The target is a tetratricopeptide repeat protein from the Bacteroidota/Chlorobiota group.

Target sequence: MGKRAESNGTEIALFPSFFEVIMDEFFQYEDMFKSQDEIALENAVNNAIVHFQNQDFAASLPFIVEAIEICEKFGIGIPNLFLMKAFAEMQTGKLADALNSINMEIAYFPTNTRAYELKSEIEALNSGQGIF

Starting nanobody, numbered sequentially: QVQLVESGGGLVQAGGSLRLSCAASESTDSFANMGWFRQAPGPEREFVATILVFADIPYYRNSVKGRFTISRDNAKNTVYLQMNNMKPEDTAVYYCAASRRYSGTDPDGFDYWGQGTQVTVSS

Backbone model:
């Protein structure tokens, strides 16, 4: 463990956070990609998460896209990165984009059951568009 | 079959603290959302705190922000609610809930529920 959360003055053993999961997956290749790409990925992921925490999903999207582009430059698939993109697109009403993004997650990680669940929700929203 | 079991409820004085636990029968990573809802006498269940599991991001009802903290210990299949600076208005039955859907704060979007644990805040 070794990771710690700060919340309201209480120390709690923290996570792995999604941020750390992404960076840990990327750093498996760290001897190959040390300098500016590592910093750029770290900044993009951190900014995306900050906007997620504020429920500003539209603002998170450019940073999620940047993180994806960095990972794709090096042929690295990171679980849930396209899922994050799909979730933000769903929350902002961009349902066609959300379907494309979740299909990319499934293509990279066909055993990610969370991706199939999110896909079903996006499809339900898309077919029931007049209900909202 | 998913089971959620709450513990840690009880009587506390106003200004006090209480920690609720919710033990799940499977890994908490299997859910899209987990969280806590509460029901006072009469009104419907209200959102208290949820966690978006894949991103480990918490969301709180405005009236509990800064006082309550949701956290997750996946090694123990457990979700916690730390409740500090408690008020008589926090008196309710607290329910742990989980969903494989990305439903946000709407209780109708949660598929699995615990039996509830009573929390009573005396003045």

Nothing here was tested in a laboratory: all structures and binding effects are model predictions.

## Round 1

Problem: What do R101F and Y102A in the nanobody's CDR3 do?

Solution: Predicted binding is greatly reduced, with no reliable pose. In the baseline, R101 rests against target E121, while Y102 packs against target F87, L118 and E121. Alanine probably leaves that surface uncovered, though either mutation could be responsible. Both are discarded.

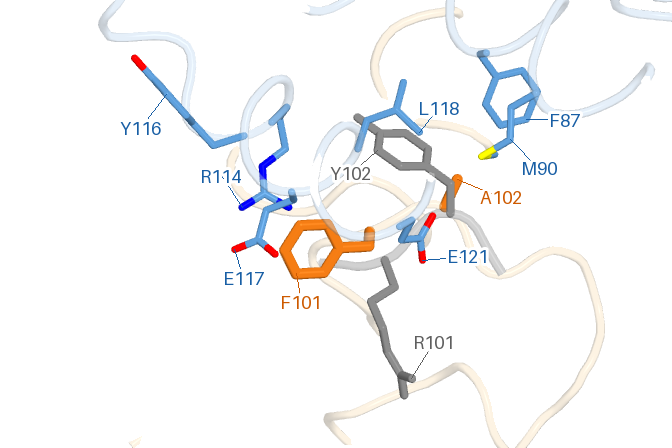
Y102A and R101F overlaid on the baseline pose near target F87, L118 and E121, with old side chains gray, new ones orange and target residues blue. In every panel, a dashed line is a polar contact in that particular model; the description keeps to bonds found in a majority of the models.

## Round 2

Problem: How do F54L and I57M in CDR2 fare alongside R101Y?

Solution: This variant is expected to be a much weaker binder and cannot be placed confidently. Baseline F54 touches target F18, N80, L83, M84 and F87, and I57 meets target I49, F52 and Q53. Smaller leucine and flexible methionine may fit these mostly nonpolar patches poorly. The baseline stays.

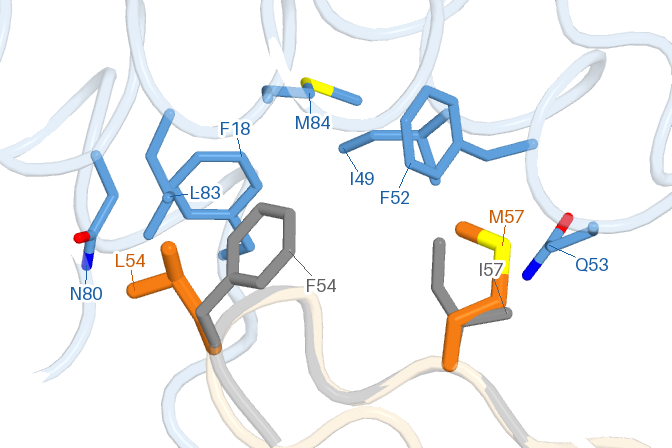
F54L and I57M overlaid on the baseline pose near target F18, F52 and M84.

## Round 3

Problem: What follows from L52F in CDR2 with Y102V and S103G?

Solution: Predicted binding drops sharply, and the pose is uncertain. Binder L52 lies against target F52 and F87, where a ring might crowd. Valine lacks Y102's broad face, and glycine may loosen the loop where S103 grazes target E121. None is kept.

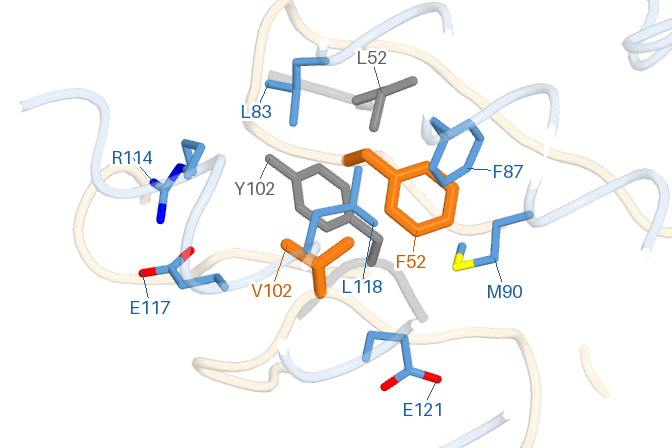
Y102V and L52F near target F87, L118 and E121.

## Round 4

Problem: What happens with I57F and Y102M?

Solution: A much weaker binder is expected, without a dependable pose, so the baseline remains. Methionine is hydrophobic but may not replace a flat ring against target F87 and L118. Phenylalanine could also be too bulky beside target F52.

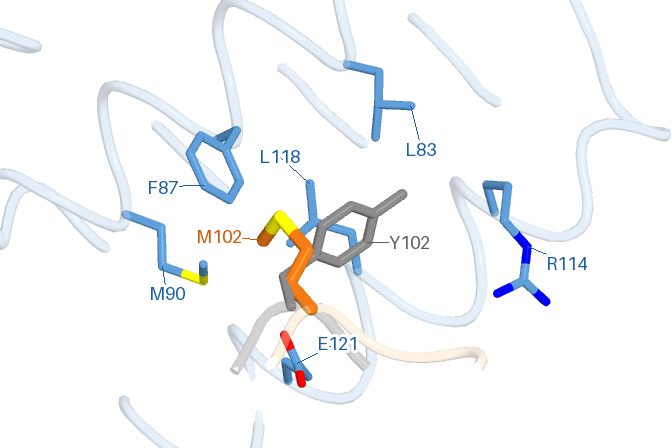
Y102M overlaid on the baseline pose near target F87 and L118.

## Round 5

Problem: How does F31L in CDR1 combine with Y102F?

Solution: Predicted binding is improved, and both mutations enter the baseline. Binder F102 retains tyrosine's packing and backbone hydrogen bond to target E121, and adds target R114 and E117, suggesting the hydroxyl is dispensable. L31, like F31, only brushes target R114, while binder R101 loses its packing on target E121. Neither mutation can be credited alone.

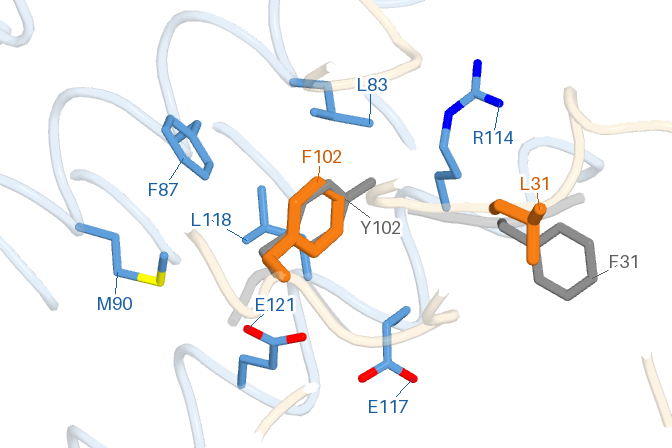
Y102F and F31L near target F87, R114, E117 and E121.

## Round 6

Problem: What comes of A55L in CDR2 plus F102Y?

Solution: Predicted binding is greatly reduced, and no trustworthy pose emerges. Baseline A55 touches target F18, and leucine would need more room there. Tyrosine already fitted position 102 in the starting design, so the contacts leave the loss unexplained. Neither mutation is kept.

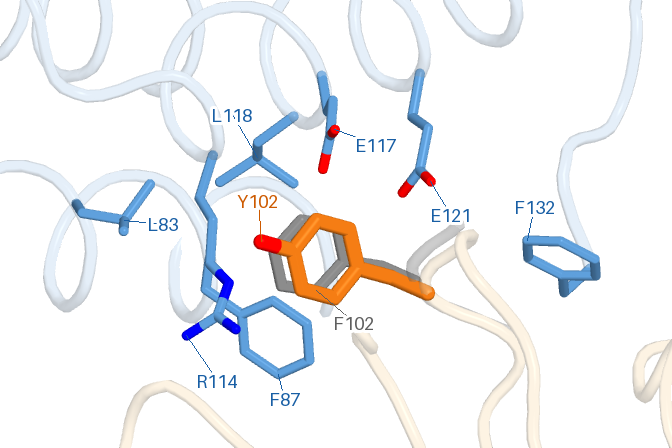
F102Y near target F87, R114 and L118.

## Round 7

Problem: What if F102Y accompanies N33W in CDR1 and T105R in CDR3?

Solution: The variant is expected to be a stronger binder and becomes the baseline. Binder N33 and T105 had no consistent target contacts. Now W33 packs against target F87 and R105 hydrogen-bonds to target Q55, so longer reach plausibly helps. Y102 gives up target E117, but binder S103 gains hydrogen bonds to target E121.

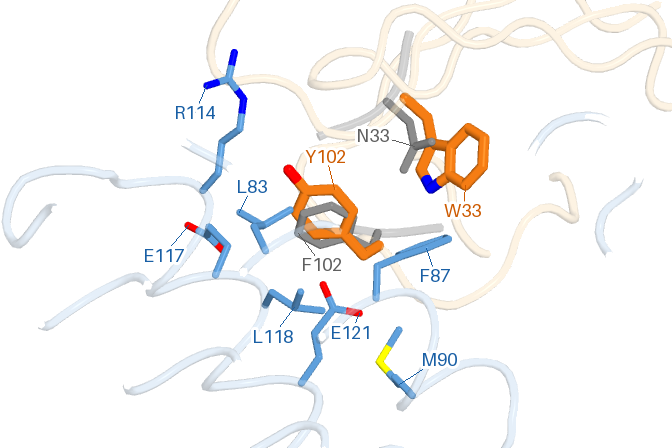
F102Y and N33W near target F87, L118 and E121.

## Round 8

Problem: How do D29Q in CDR1 and Y59F in CDR2 affect the design?

Solution: Predicted binding falls steeply, and both are dropped. Binder Q29 preserves the backbone hydrogen bond to target R114, though it lacks aspartate's complementary charge. F59 still packs against target F52, Q53 and Q55 but cannot make tyrosine's hydrogen bond to the target F52 backbone. That hydroxyl may be an anchor: the pose shifts, with binder F54 leaving target F18 and R105 bonding to target Q91.

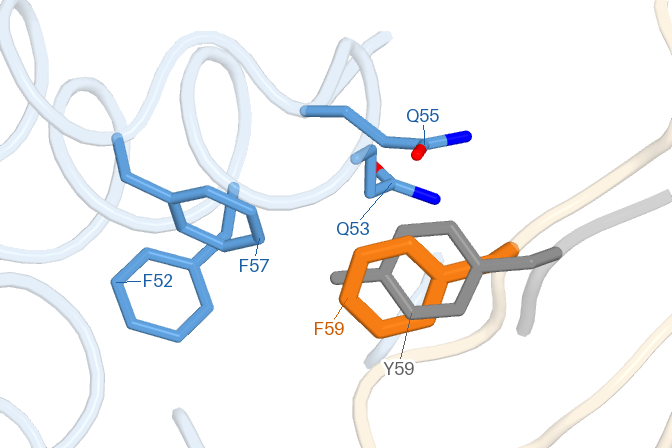
Y59F near target F52, Q53 and Q55.

## Round 9

Problem: What results from A55L with R100G in CDR3?

Solution: Predicted binding is improved, and both carry forward. Where alanine reached only target F18, L55 also covers target F52 and M84, plausibly burying more hydrophobic surface, although binder F54 loses target F18. Position 100 skims target E117 and E121 before and after. A55L also appeared in round 6, so its effect seems to depend on the surrounding sequence.

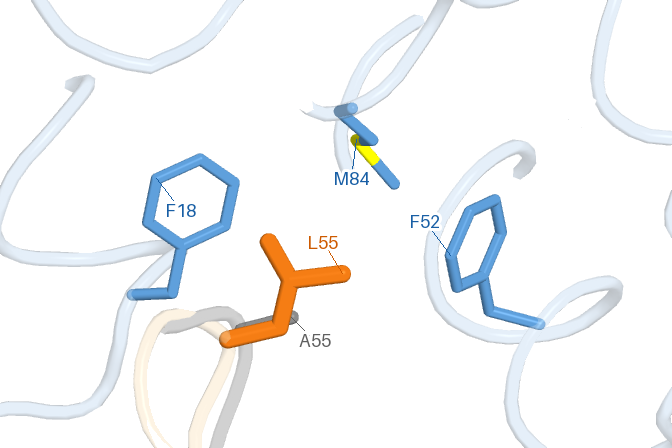
A55L near target F18, F52 and M84.

## Round 10

Problem: What is the effect of F54W, L55D and G100I?

Solution: A far weaker binder is expected, with no credible pose. Aspartate brings charge to L55's oily contacts, target F18, F52 and M84. Tryptophan may overfill F54's site against target N80, L83, M84 and R114. The baseline stands.

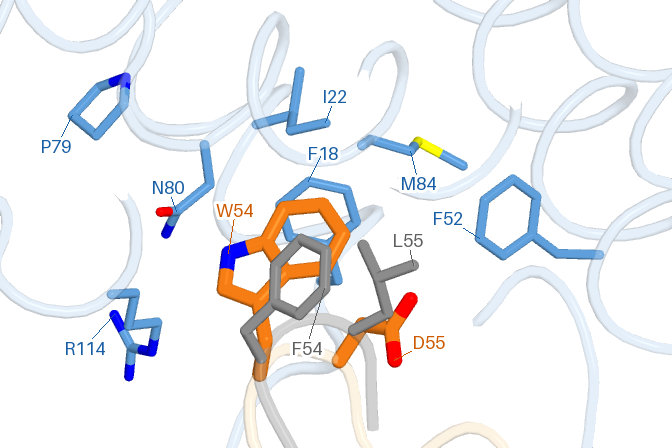
F54W and L55D overlaid on the baseline pose near target F18, F52 and M84.

## Round 11

Problem: How does F54W fare with L55M?

Solution: Predicted binding is greatly reduced, the pose is unresolved, and both are discarded. Methionine keeps position 55 nonpolar, so suspicion falls on tryptophan's bulk near target L83 and M84, though F54W is never tested alone.

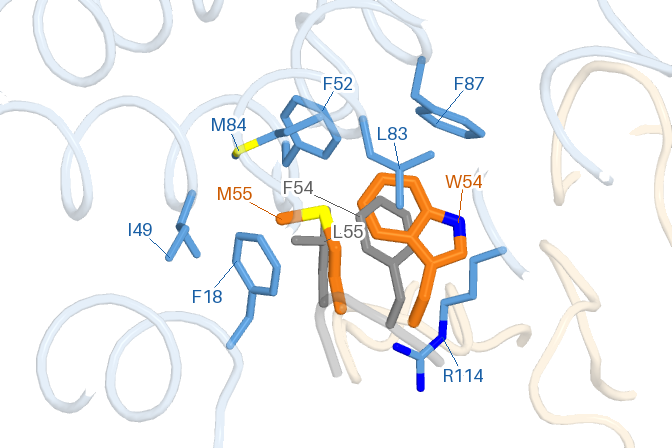
F54W and L55M near target F18, L83 and M84.

## Round 12

Problem: What do G104R and R105K in CDR3 do?

Solution: This design is expected to be a much weaker binder and has no reliable placement. Binder G104 hardly touches target F132, but its flexibility may let the loop turn. Lysine might not reproduce R105's hydrogen bond to target Q55. The baseline is retained.

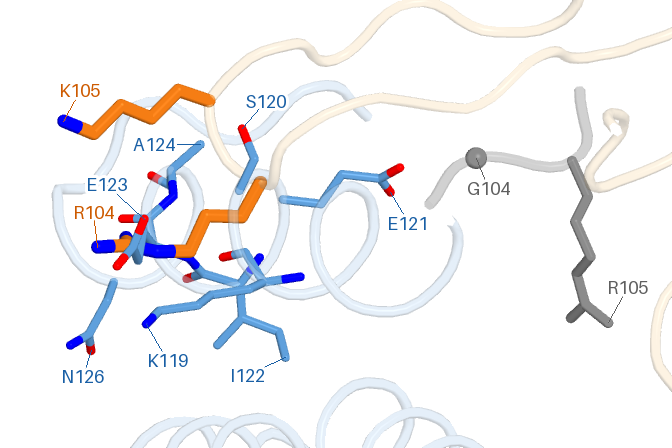
R105K and G104R overlaid on the baseline pose near target S120, E121 and A124.

## Round 13

Problem: What happens with R101H and S103D?

Solution: Predicted binding is heavily reduced, so neither stays. Binder D103 keeps its backbone hydrogen bond to target E121 but loses serine's side-chain bond and its packing on target F132. It also puts negative charge beside that glutamate, a likely repulsion. H101 only grazes target E121, which R101 packed against.

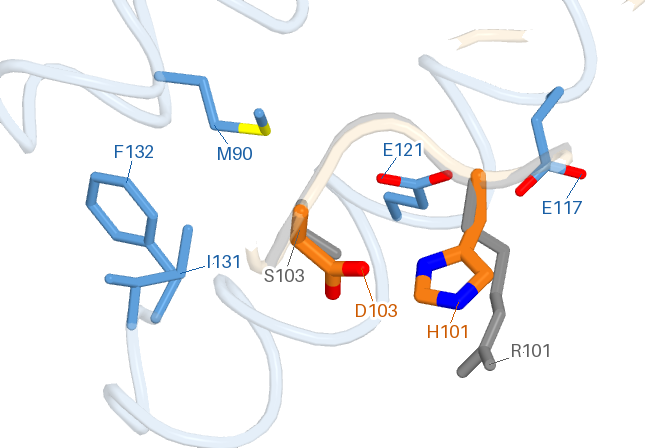
S103D and R101H near target E117, E121 and F132.

## Round 14

Problem: How do M34V in CDR1, G100R and S103L fare together?

Solution: A stronger binder is expected, and all three join the baseline. Binder L103 trades serine's side-chain hydrogen bond and target F132 contact for packing on target M90, E121 and L125, keeping the backbone bond. This hydrophobic cover is the likeliest contributor, since position 34 has no consistent target contact and R100 only brushes target E117.

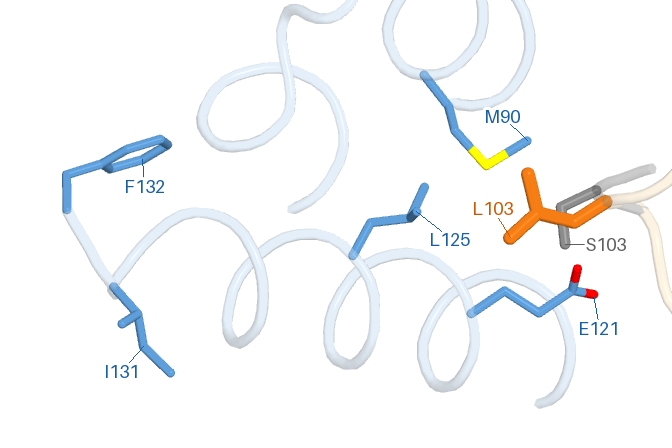
S103L near target M90, E121 and L125.

## Round 15

Problem: What follows from I57E, R101G and Y102D?

Solution: Predicted binding is greatly reduced, with no convincing pose, and none is kept. Glutamate puts charge where binder I57 meets target F52 and Q53. Aspartate removes Y102's ring from target F87 and L118 and would probably repel target E117 and E121. Glycine also removes a nearby positive charge.

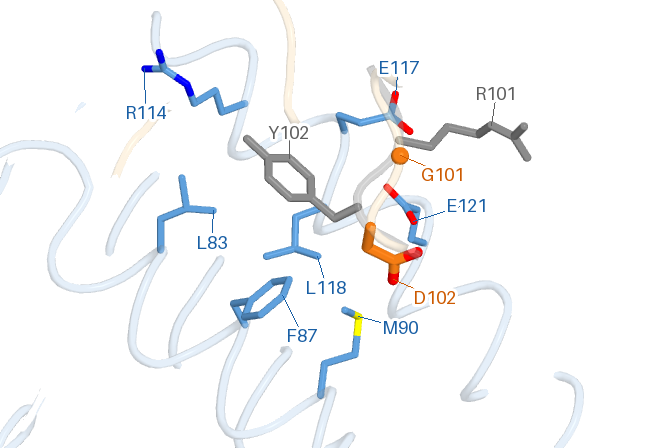
Y102D and R101G overlaid on the baseline pose near target F87, E117 and E121.

## What the target wants

The best design comes from round 14 and carries F31L, N33W, M34V, A55L, S103L and T105R. It is expected to be a much stronger binder than the starting nanobody, and its interface is modelled with confidence.

Final sequence: QVQLVESGGGLVQAGGSLRLSCAASESTDSLAWVGWFRQAPGPEREFVATILVFLDIPYYRNSVKGRFTISRDNAKNTVYLQMNNMKPEDTAVYYCAASRRYLGRDPDGFDYWGQGTQVTVSS

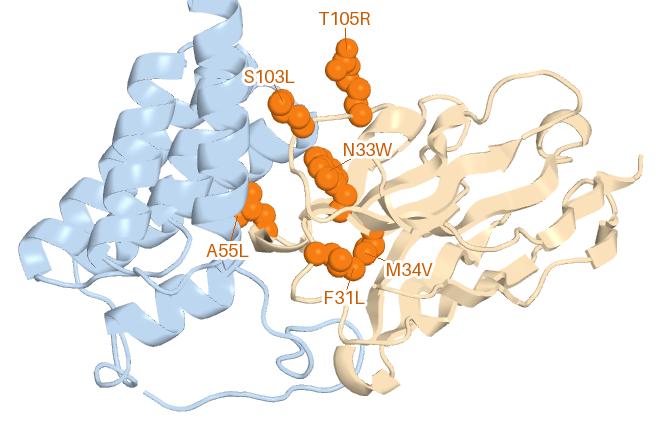
The final complex, with the target pale blue, the binder pale orange and side chains differing from the start as orange spheres.

The predictions favor hydrophobic cover of the target's helices, although mutations always came in groups, so individual roles are inferred. Binder W33, L52 and an aromatic ring at 102, tyrosine or phenylalanine, surround target F87. In CDR2, phenylalanine suits position 54 against target L83 and M84, leucine at 55 can cover target F18, F52 and M84, and isoleucine suits 57 against target F52. Leucine at 103 reaches target M90 and L125.

The favored polar anchors are binder Y59's hydroxyl to the target F52 backbone, and backbone hydrogen bonds from binder 29 to target R114 and from 102 and 103 to target E121. Binder R105's bond to target Q55 is not a firm feature of the final model.

The predictions argue against acidic side chains at binder positions 55, 57, 102 and 103, nonaromatic residues at 102, leucine or tryptophan at 54, and removing Y59's hydroxyl.